Substitutions in a nanobody against U24-ctenitoxin-Pn1a

The target is U24-ctenitoxin-Pn1a: MVPNCDANGDYMPMQCYQGSNMCSCYDKSGNPITQPSTTLKSCKCLVERHEVESRNLIGSYIPQCEEDGTYQKSQCVGSIGVCFCVNPMTGEKKGDVTRGGVNC

The starting nanobody, numbered sequentially along its chain, is: DVQLQASGGGSVQAGGSLRLSCVASQNISPNAPMGWYRQVPGSQRERVALITSVVTEYAGSVEGRFTISRDNAKNSIYLQMNNLKPEDSAVYYCRADLTQVYWGQGTQVTVSS

In silico complex, binder last:
């Protein structure tokens, strides 16, 4: 597997094996953060979650991701009990924050 | 060890405004929740405003009147308090939720009628 890198020499988040649709998500230093998968659509949520979790902050927002690496449509901040909707591909917040649950 | 310095308290007539500032002694991750709490003698501290990386939240008694904001470049949060009422009088504390909880020293806000 030949790594794909950006102009700064950092690993692109999604790396795929030649001759297959098998991909994994990587951090900027080239460490894999997921197992190889054929169903991966994006690494954006998974990379963000990995970065936030590594900080071990009390009560921080931790993105909730689908198995394919996209954002779950609803996101919650469990420490304060609020939720909101997002664009599954970008994670951008849509609409207002609600207490409790949200239907997206 | 992180130090939080709160300032901006004082005395003001009802209907007036104050702006509180809280400066951290070192860089604080944008993901770290931060907030303002207040306390009157004989009561528990109550959360007034909270800012996280994705949302802000306010106590119902201050919603529409108070605004929390964050300037990551200055390692600071602020509380803009408008249309102050005598019941807003309290000691105000800033808080940062890092790997452990840090509190700033209180700053007194006194609102006279």
């Amino acid at each position: 597997m030949v790594p794909n890198c950006d102009a700064n020499g950092d690993y692109m988040p999604m790396q795929c094996y030649q001759g297959s649709n098998m991909c994994s998500c990587y951090d900027k230093s080239g460490n894999p953060i997921t197992q190889p998968s054929t169903t991966l659509k994006s690494c954006k949520c998974l990379v963000e979650r990995h970065e936030v979790e590594s900080r071990n902050l009390i009560g921080s927002y931790i993105p909730q991701c689908e198995e394919d690496g996209t954002y779950q449509k609803s996101q919650c901040v469990g420490s304060i009990g609020v939720c909101f909707c997002v664009n599954p591909m970008t994670g951008e917040k849509k609409g207002d924050v609600t207490r409790g649950g949200v239907n997206c | 060890d992180v130090q939080l310095q709160a300032s901006g308290g004082g005395s003001v007539q009802a209907g007036g405004s104050l702006r509180l500032s809280c400066v951290a002694s070192q860089n604080i991750s944008p993901n770290a929740p931060m907030g303002w709490y207040r306390q009157v003698p004989g009561s528990q501290r109550e959360r007034v405003a909270l800012i996280t990386s994705v949302v802000t939240e306010y106590a119902g008694s201050v919603e529409g009147r108070f605004t929390i904001s964050r300037d990551n470049a200055k390692n600071s949060i602020y509380l803009q308090m408008n249309n102050l009422k005598p019941e807003d009088s309290a000691v105000y504390y800033c808080r940062a939720d890092l790997t452990q909880v840090y509190w700033g020293q209180g700053t007194q806000v006194t609102v006279s009628s």

All structures and binding effects here are model predictions, and experiments might show otherwise.

1. The first mutant carries L98→G in CDR3, where the leucine forms a backbone-to-backbone hydrogen bond with target I58. With this substitution, affinity will probably fall sharply. The model finds no reliable binding pose. Glycine keeps the backbone groups needed for the bond, so the likely costs are the missing side chain and a floppier loop.

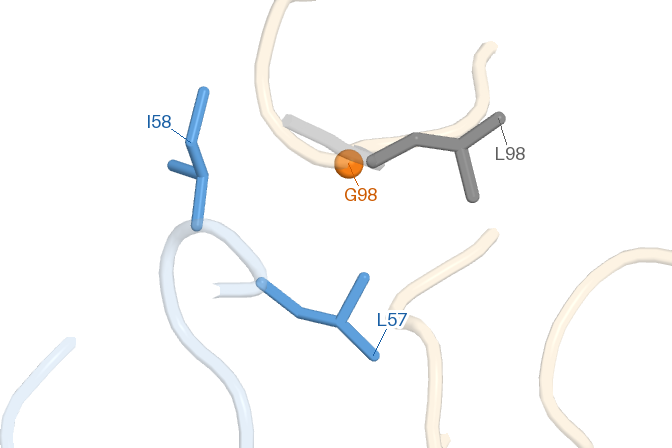
L98→G overlaid on the earlier pose near target L57 and I58, with the old side chain in gray, the new residue in orange and the target in blue. These views use one predicted model apiece and draw its polar contacts as dashes; some don't hold up in repeat predictions, and the text doesn't count them.

2. L50→P alters a CDR2 leucine that rests against target I80. The change is predicted to hurt binding, and the pose becomes uncertain. Proline has a shorter reach and no backbone NH, so it may both give up the contact and distort the strand.

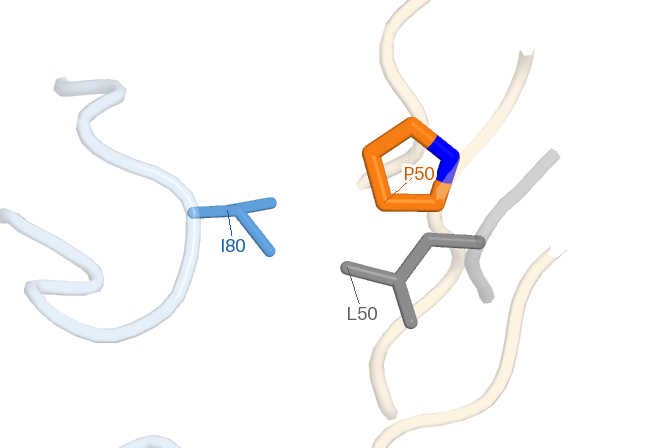
L50→P beside target I80.

3. This mutant pairs P33→F in CDR1 with V55→D in CDR2. The proline lies against target G59 and S60, and the valine against target F84 and V97. After both substitutions, predicted affinity is much lower, with no dependable pose. A large ring may not fit so close to the target's backbone, and a charge is poorly suited to a nonpolar patch. Either could be responsible.

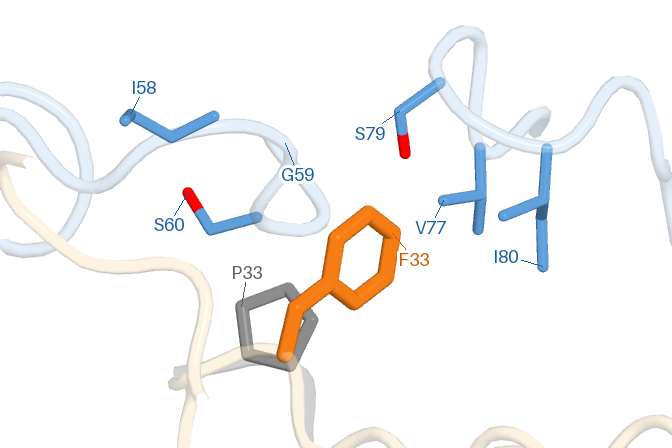
P33→F overlaid on the earlier pose, with target residues including G59, S60 and I80.

4. E57→R in CDR2 comes with L98→I. The glutamate forms a salt bridge with target R99, while the leucine bonds to the backbone of target I58. With this pair, affinity will probably drop steeply. The model cannot place the nanobody with confidence. Arginine would face a like charge, and isoleucine's branch near the backbone could disturb CDR3, but the two effects cannot be separated.

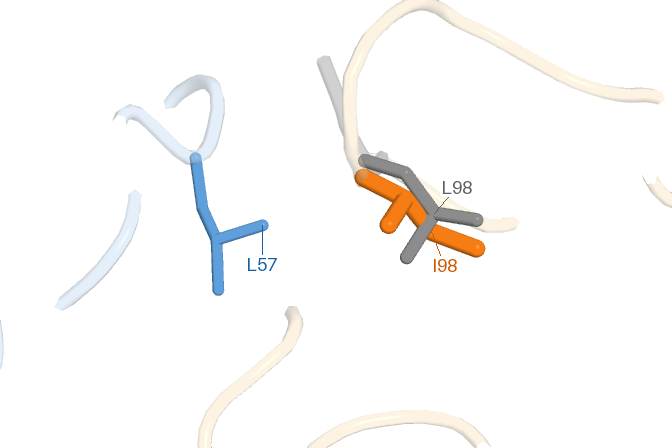
L98→I overlaid on the earlier pose beside target L57.

5. L98→Y puts an aromatic ring on the residue that hydrogen-bonds to the backbone of target I58. The change is expected to weaken binding, and no convincing pose emerges. With glycine also disfavored, the site seems to need a side chain of about leucine's size and shape.

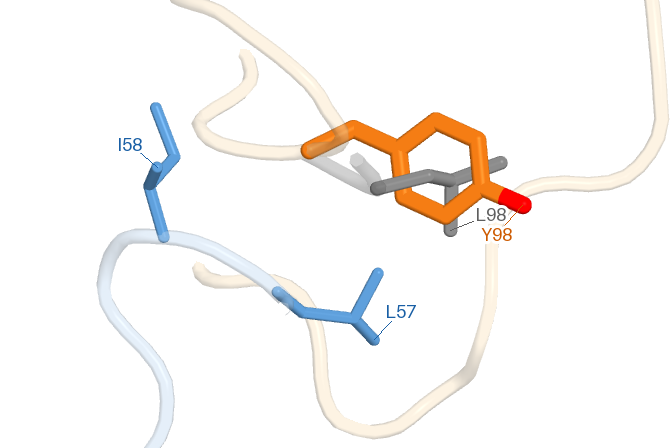
L98→Y near target L57 and I58.

6. T99→D changes a CDR3 threonine that only grazes target R55, N56, L57 and I58. After the substitution, computed affinity is lower and the pose is unreliable. An acid near an arginine looks attractive, but short aspartate may shed water without getting close enough to pair with the charge.

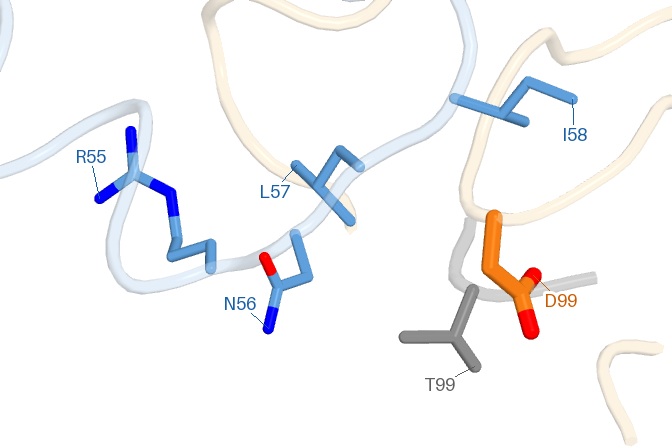
T99→D near target R55, N56, L57 and I58.

7. S53→I enlarges a CDR2 serine in faint contact with target Y61. With isoleucine here, affinity will probably decrease. No trustworthy pose is available to show why, though a bulky, branched residue may crowd the tyrosine or strain the loop.

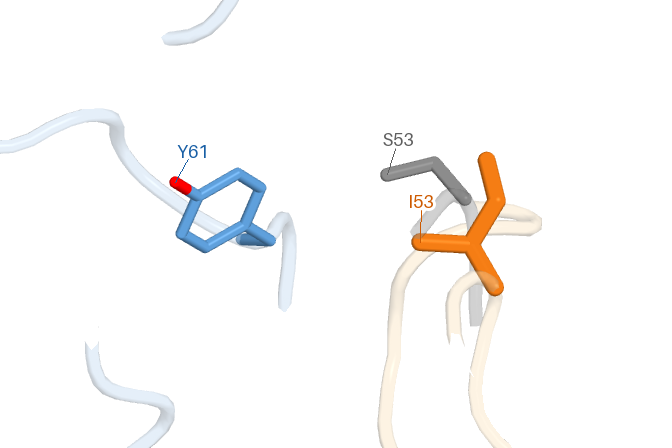
S53→I beside target Y61.

8. E57→W replaces the glutamate that pairs with target R99. The change is predicted to be roughly neutral for binding. The tryptophan lies against that arginine, which also gains a hydrogen bond from the backbone of nanobody Y58 and a salt bridge with nanobody E63. These contacts plausibly offset the lost pairing. The starting sequence remains the working design.

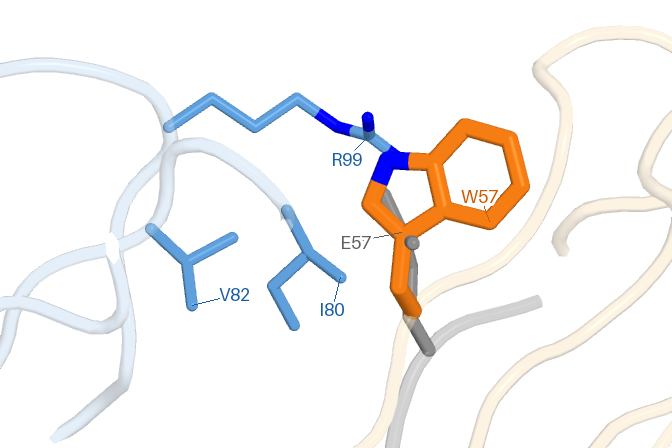
E57→W with target I80, V82 and R99.

9. V101→L lengthens a CDR3 valine that scarcely reaches target I58. After this substitution, predicted affinity is higher. Leucine settles against that isoleucine, suggesting that one more carbon closes a gap between nonpolar surfaces. This mutant becomes the working design.

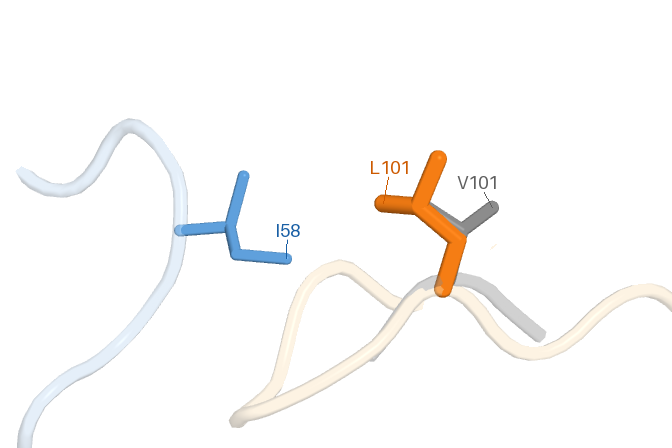
V101→L beside target I58.

10. E57→I replaces a glutamate that, in the working design, touches target I80 as well as pairing with target R99. With this substitution, affinity will probably decline. Isoleucine keeps the I80 contact but loses the salt bridge. In CDR1, nanobody N31 also loses a hydrogen bond to target R55, and nanobody P33 its contact with target G59. Unlike the tryptophan mutant, this one offers the unpaired arginine nothing in return, which may explain the difference.

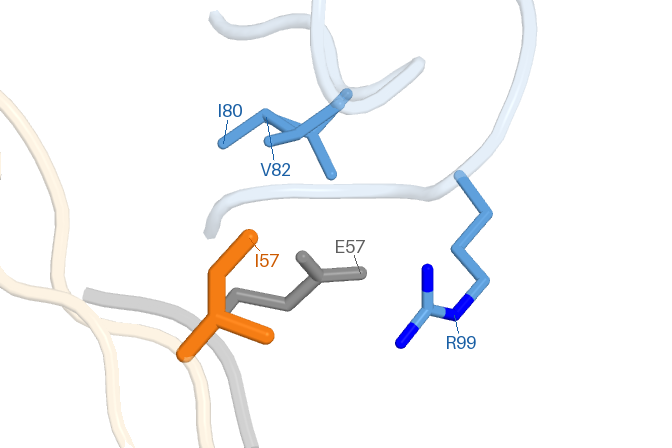
E57→I with target I80, V82 and R99.

11. E57→L tries another aliphatic residue in place of the glutamate that meets target I80 and R99. The change is predicted to impair binding. Leucine contacts target I80 and V82 but not R99. Extra nonpolar contact apparently does not make up for leaving the arginine without a partner.

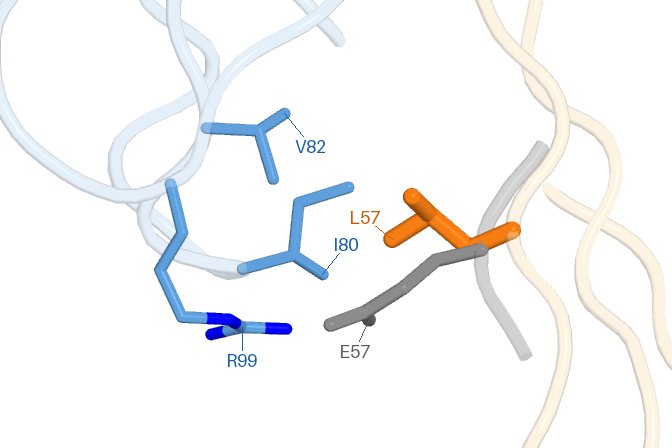
E57→L with target I80, V82 and R99.

12. This mutant combines N31→G in CDR1 with D97→E in CDR3. The asparagine touches and hydrogen-bonds to target R55, and the aspartate sits against target I58. After the two substitutions, modelled affinity is far lower, and the pose is in doubt. Glycine removes a hydrogen-bonding side chain, while the longer acid may fit poorly at the base of CDR3. Their separate shares are unknown.

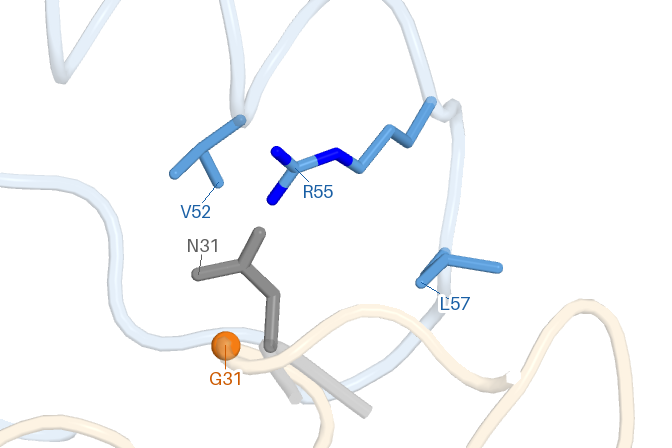
N31→G near target V52, R55 and L57.

13. A32→K in CDR1 accompanies V55→P. The alanine just brushes target L57, whereas the valine contacts target F84, K93 and V97. With both substitutions, affinity will probably fall a long way. The model settles on no clear pose. Lysine brings bulk and charge near a leucine, and proline may bend CDR2 away from its patch, so either could be at fault.

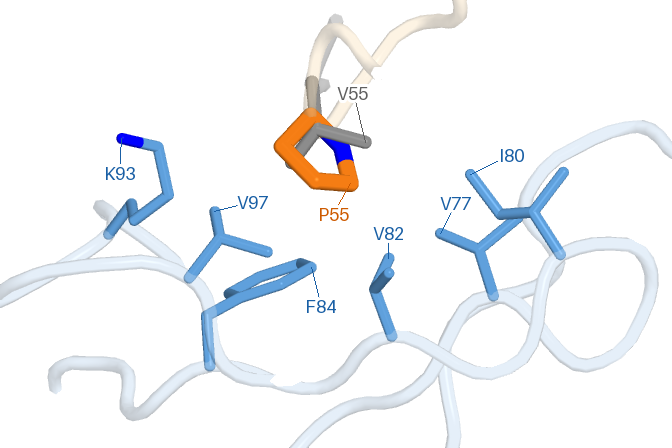
V55→P overlaid on the earlier pose, with target residues including V82, F84, K93 and V97.

14. L50→F enlarges the leucine that rests on target I80. The change is expected to hurt binding. Phenylalanine still touches that isoleucine, and nanobody R47 now does too, so the contacts do not explain the loss. The ring may simply fit less well than leucine.

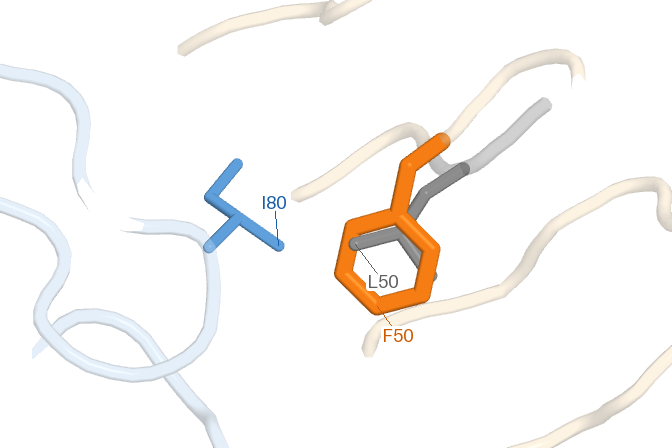
L50→F beside target I80.

15. D97→L puts a nonpolar side chain in place of the aspartate lying against target I58. After the substitution, predicted affinity is much lower, with no credible pose. Leucine would seem a natural neighbor for isoleucine, so the aspartate may have another role, perhaps holding CDR3 in shape.

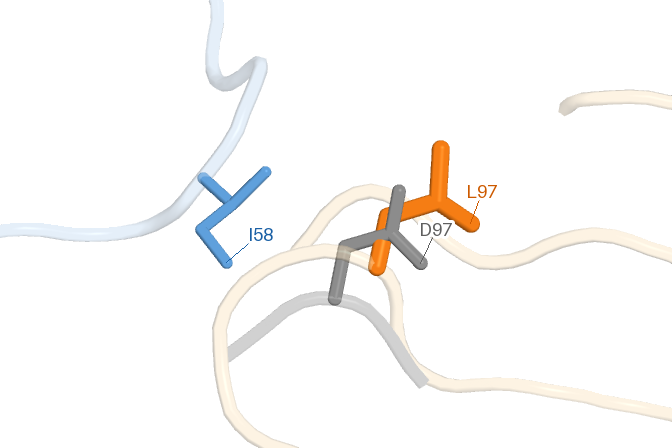
D97→L overlaid on the earlier pose beside target I58.

16. This mutant carries S29→P in CDR1 and T52→I in CDR2. The serine lightly touches target R55 and L57, and the threonine lightly touches target I80. With this pair, affinity will probably increase. Proline now rests on target R55 and L57, and isoleucine nestles among target Y61, V77 and I80. Nanobody N31 trades its hydrogen bond to target R55 for one to target E48, touches target V52 and forms a backbone-to-backbone bond with target Y61. Meanwhile, nanobody V54 loses its contact with target Y61, and nanobody L101 its contact with target I58. Both substitutions appear to turn loose polar contacts into snug nonpolar ones, though neither can be credited alone. This mutant, which retains V101→L, becomes the working design.

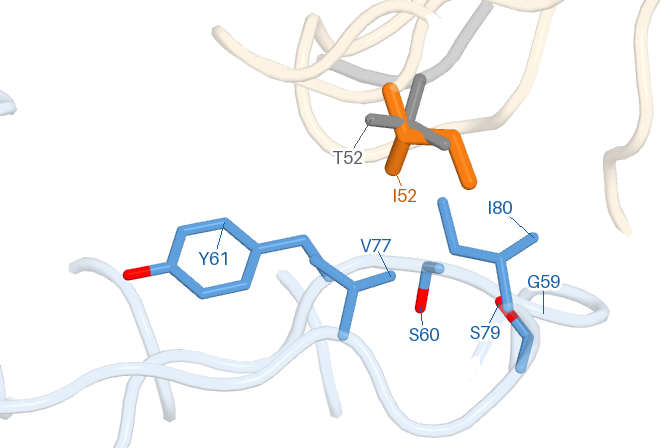
T52→I with target residues including Y61, V77 and I80.

17. P33→T comes with T99→L. The proline lies on target G59 and S60, and the threonine skims target R55 through I58. The combined change is predicted to weaken binding. The new threonine hydrogen-bonds to the backbone of target G59, and the leucine contacts target N56 and L57. Nanobody N31 gains bonds to target R55 and S60 but loses the one to target E48, and nanobody V55 loses a contact with target V82. The new contacts may not repay these losses or the loss of proline's rigidity, but the cause is unresolved.

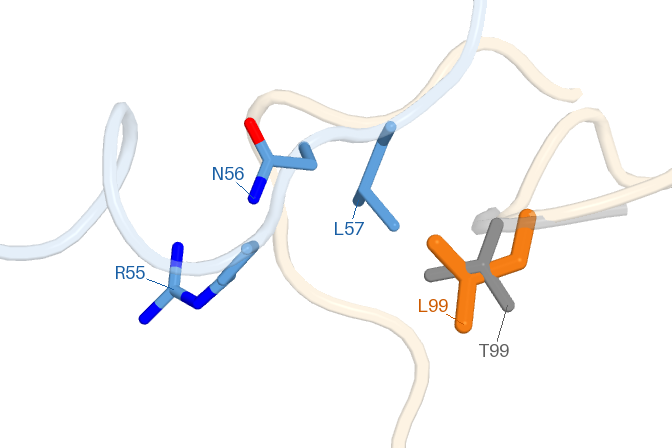
T99→L near target R55, N56 and L57.

18. L98→F replaces a leucine that now touches target L57 as well as bonding to the backbone of target I58. After this substitution, computed affinity is far lower. Phenylalanine keeps the L57 contact, but the backbone bond disappears, and nanobody P29 loses touch with target R55 and L57. The ring probably pushes this target loop out of position, in keeping with the loss predicted for tyrosine.

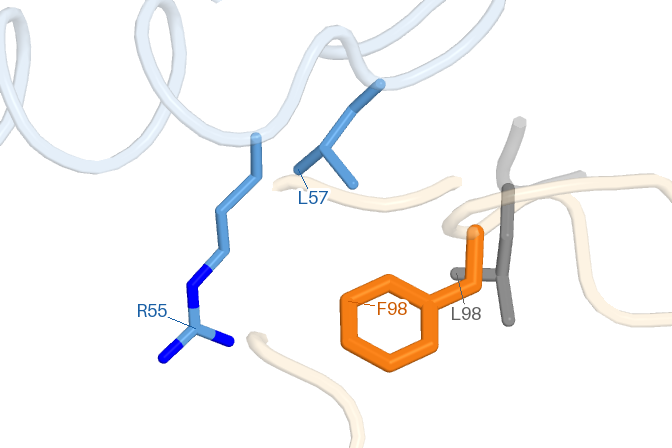
L98→F near target R55 and L57.

19. T99→E changes the threonine that makes only glancing contact with target R55 through I58. With glutamate here, affinity will probably rise. The new side chain lies along target R55 and forms a salt bridge with it. Its extra carbon may supply the reach that aspartate lacked, although aspartate was tried in an earlier working design. The substitution is kept.

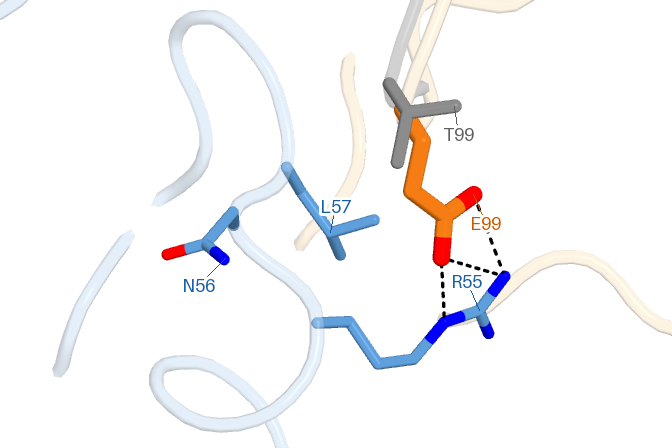
T99→E near target R55, N56 and L57.

This last mutant is the best overall. It carries S29→P, T52→I, T99→E and V101→L, has a confidently modelled interface, and is predicted to bind far better than the starting nanobody.

Its sequence is: DVQLQASGGGSVQAGGSLRLSCVASQNIPPNAPMGWYRQVPGSQRERVALIISVVTEYAGSVEGRFTISRDNAKNSIYLQMNNLKPEDSAVYYCRADLEQLYWGQGTQVTVSS

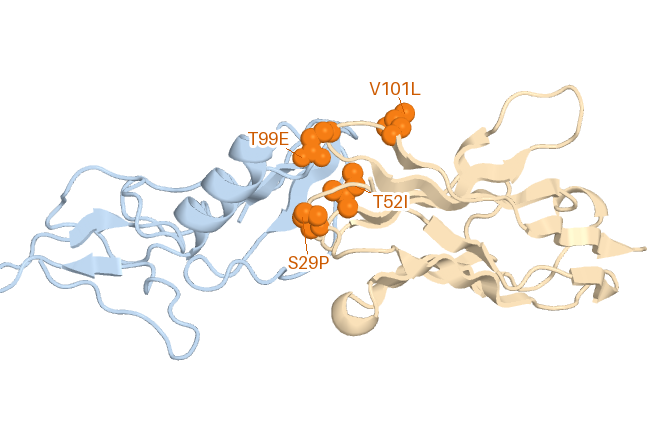
The final complex, with the target in pale blue, the nanobody in pale orange and the side chains that differ from the start as orange spheres.

Along the target's stretch from R55 to Y61, the predictions favor a close fit with backbone hydrogen bonds. Nanobody L98 bonds to target I58, and nanobody N31 to target Y61 and E48, while prolines at nanobody positions 29 and 33 lie against the same stretch. Leucine is also favored over valine at position 101, although its contact with target I58 does not persist.

On the target's nonpolar surface of Y61, V77, I80, V82, F84 and V97, the predictions favor medium-sized aliphatic side chains, supplied by nanobody I52, V54 and V55, with leucine retained at position 50. They also favor a partner for each of two target arginines: nanobody E57 for R99, and nanobody E99 for R55. Tryptophan is a roughly even trade at position 57.

On the nanobody, the predictions argue against glycine or an aromatic ring at 98, proline or phenylalanine at 50, isoleucine at 53, isoleucine or leucine at 57, leucine at 97 and aspartate at 99. Substitutions at 31, 32, 33 and 55 are disfavored only in pairs, so those warnings are less certain.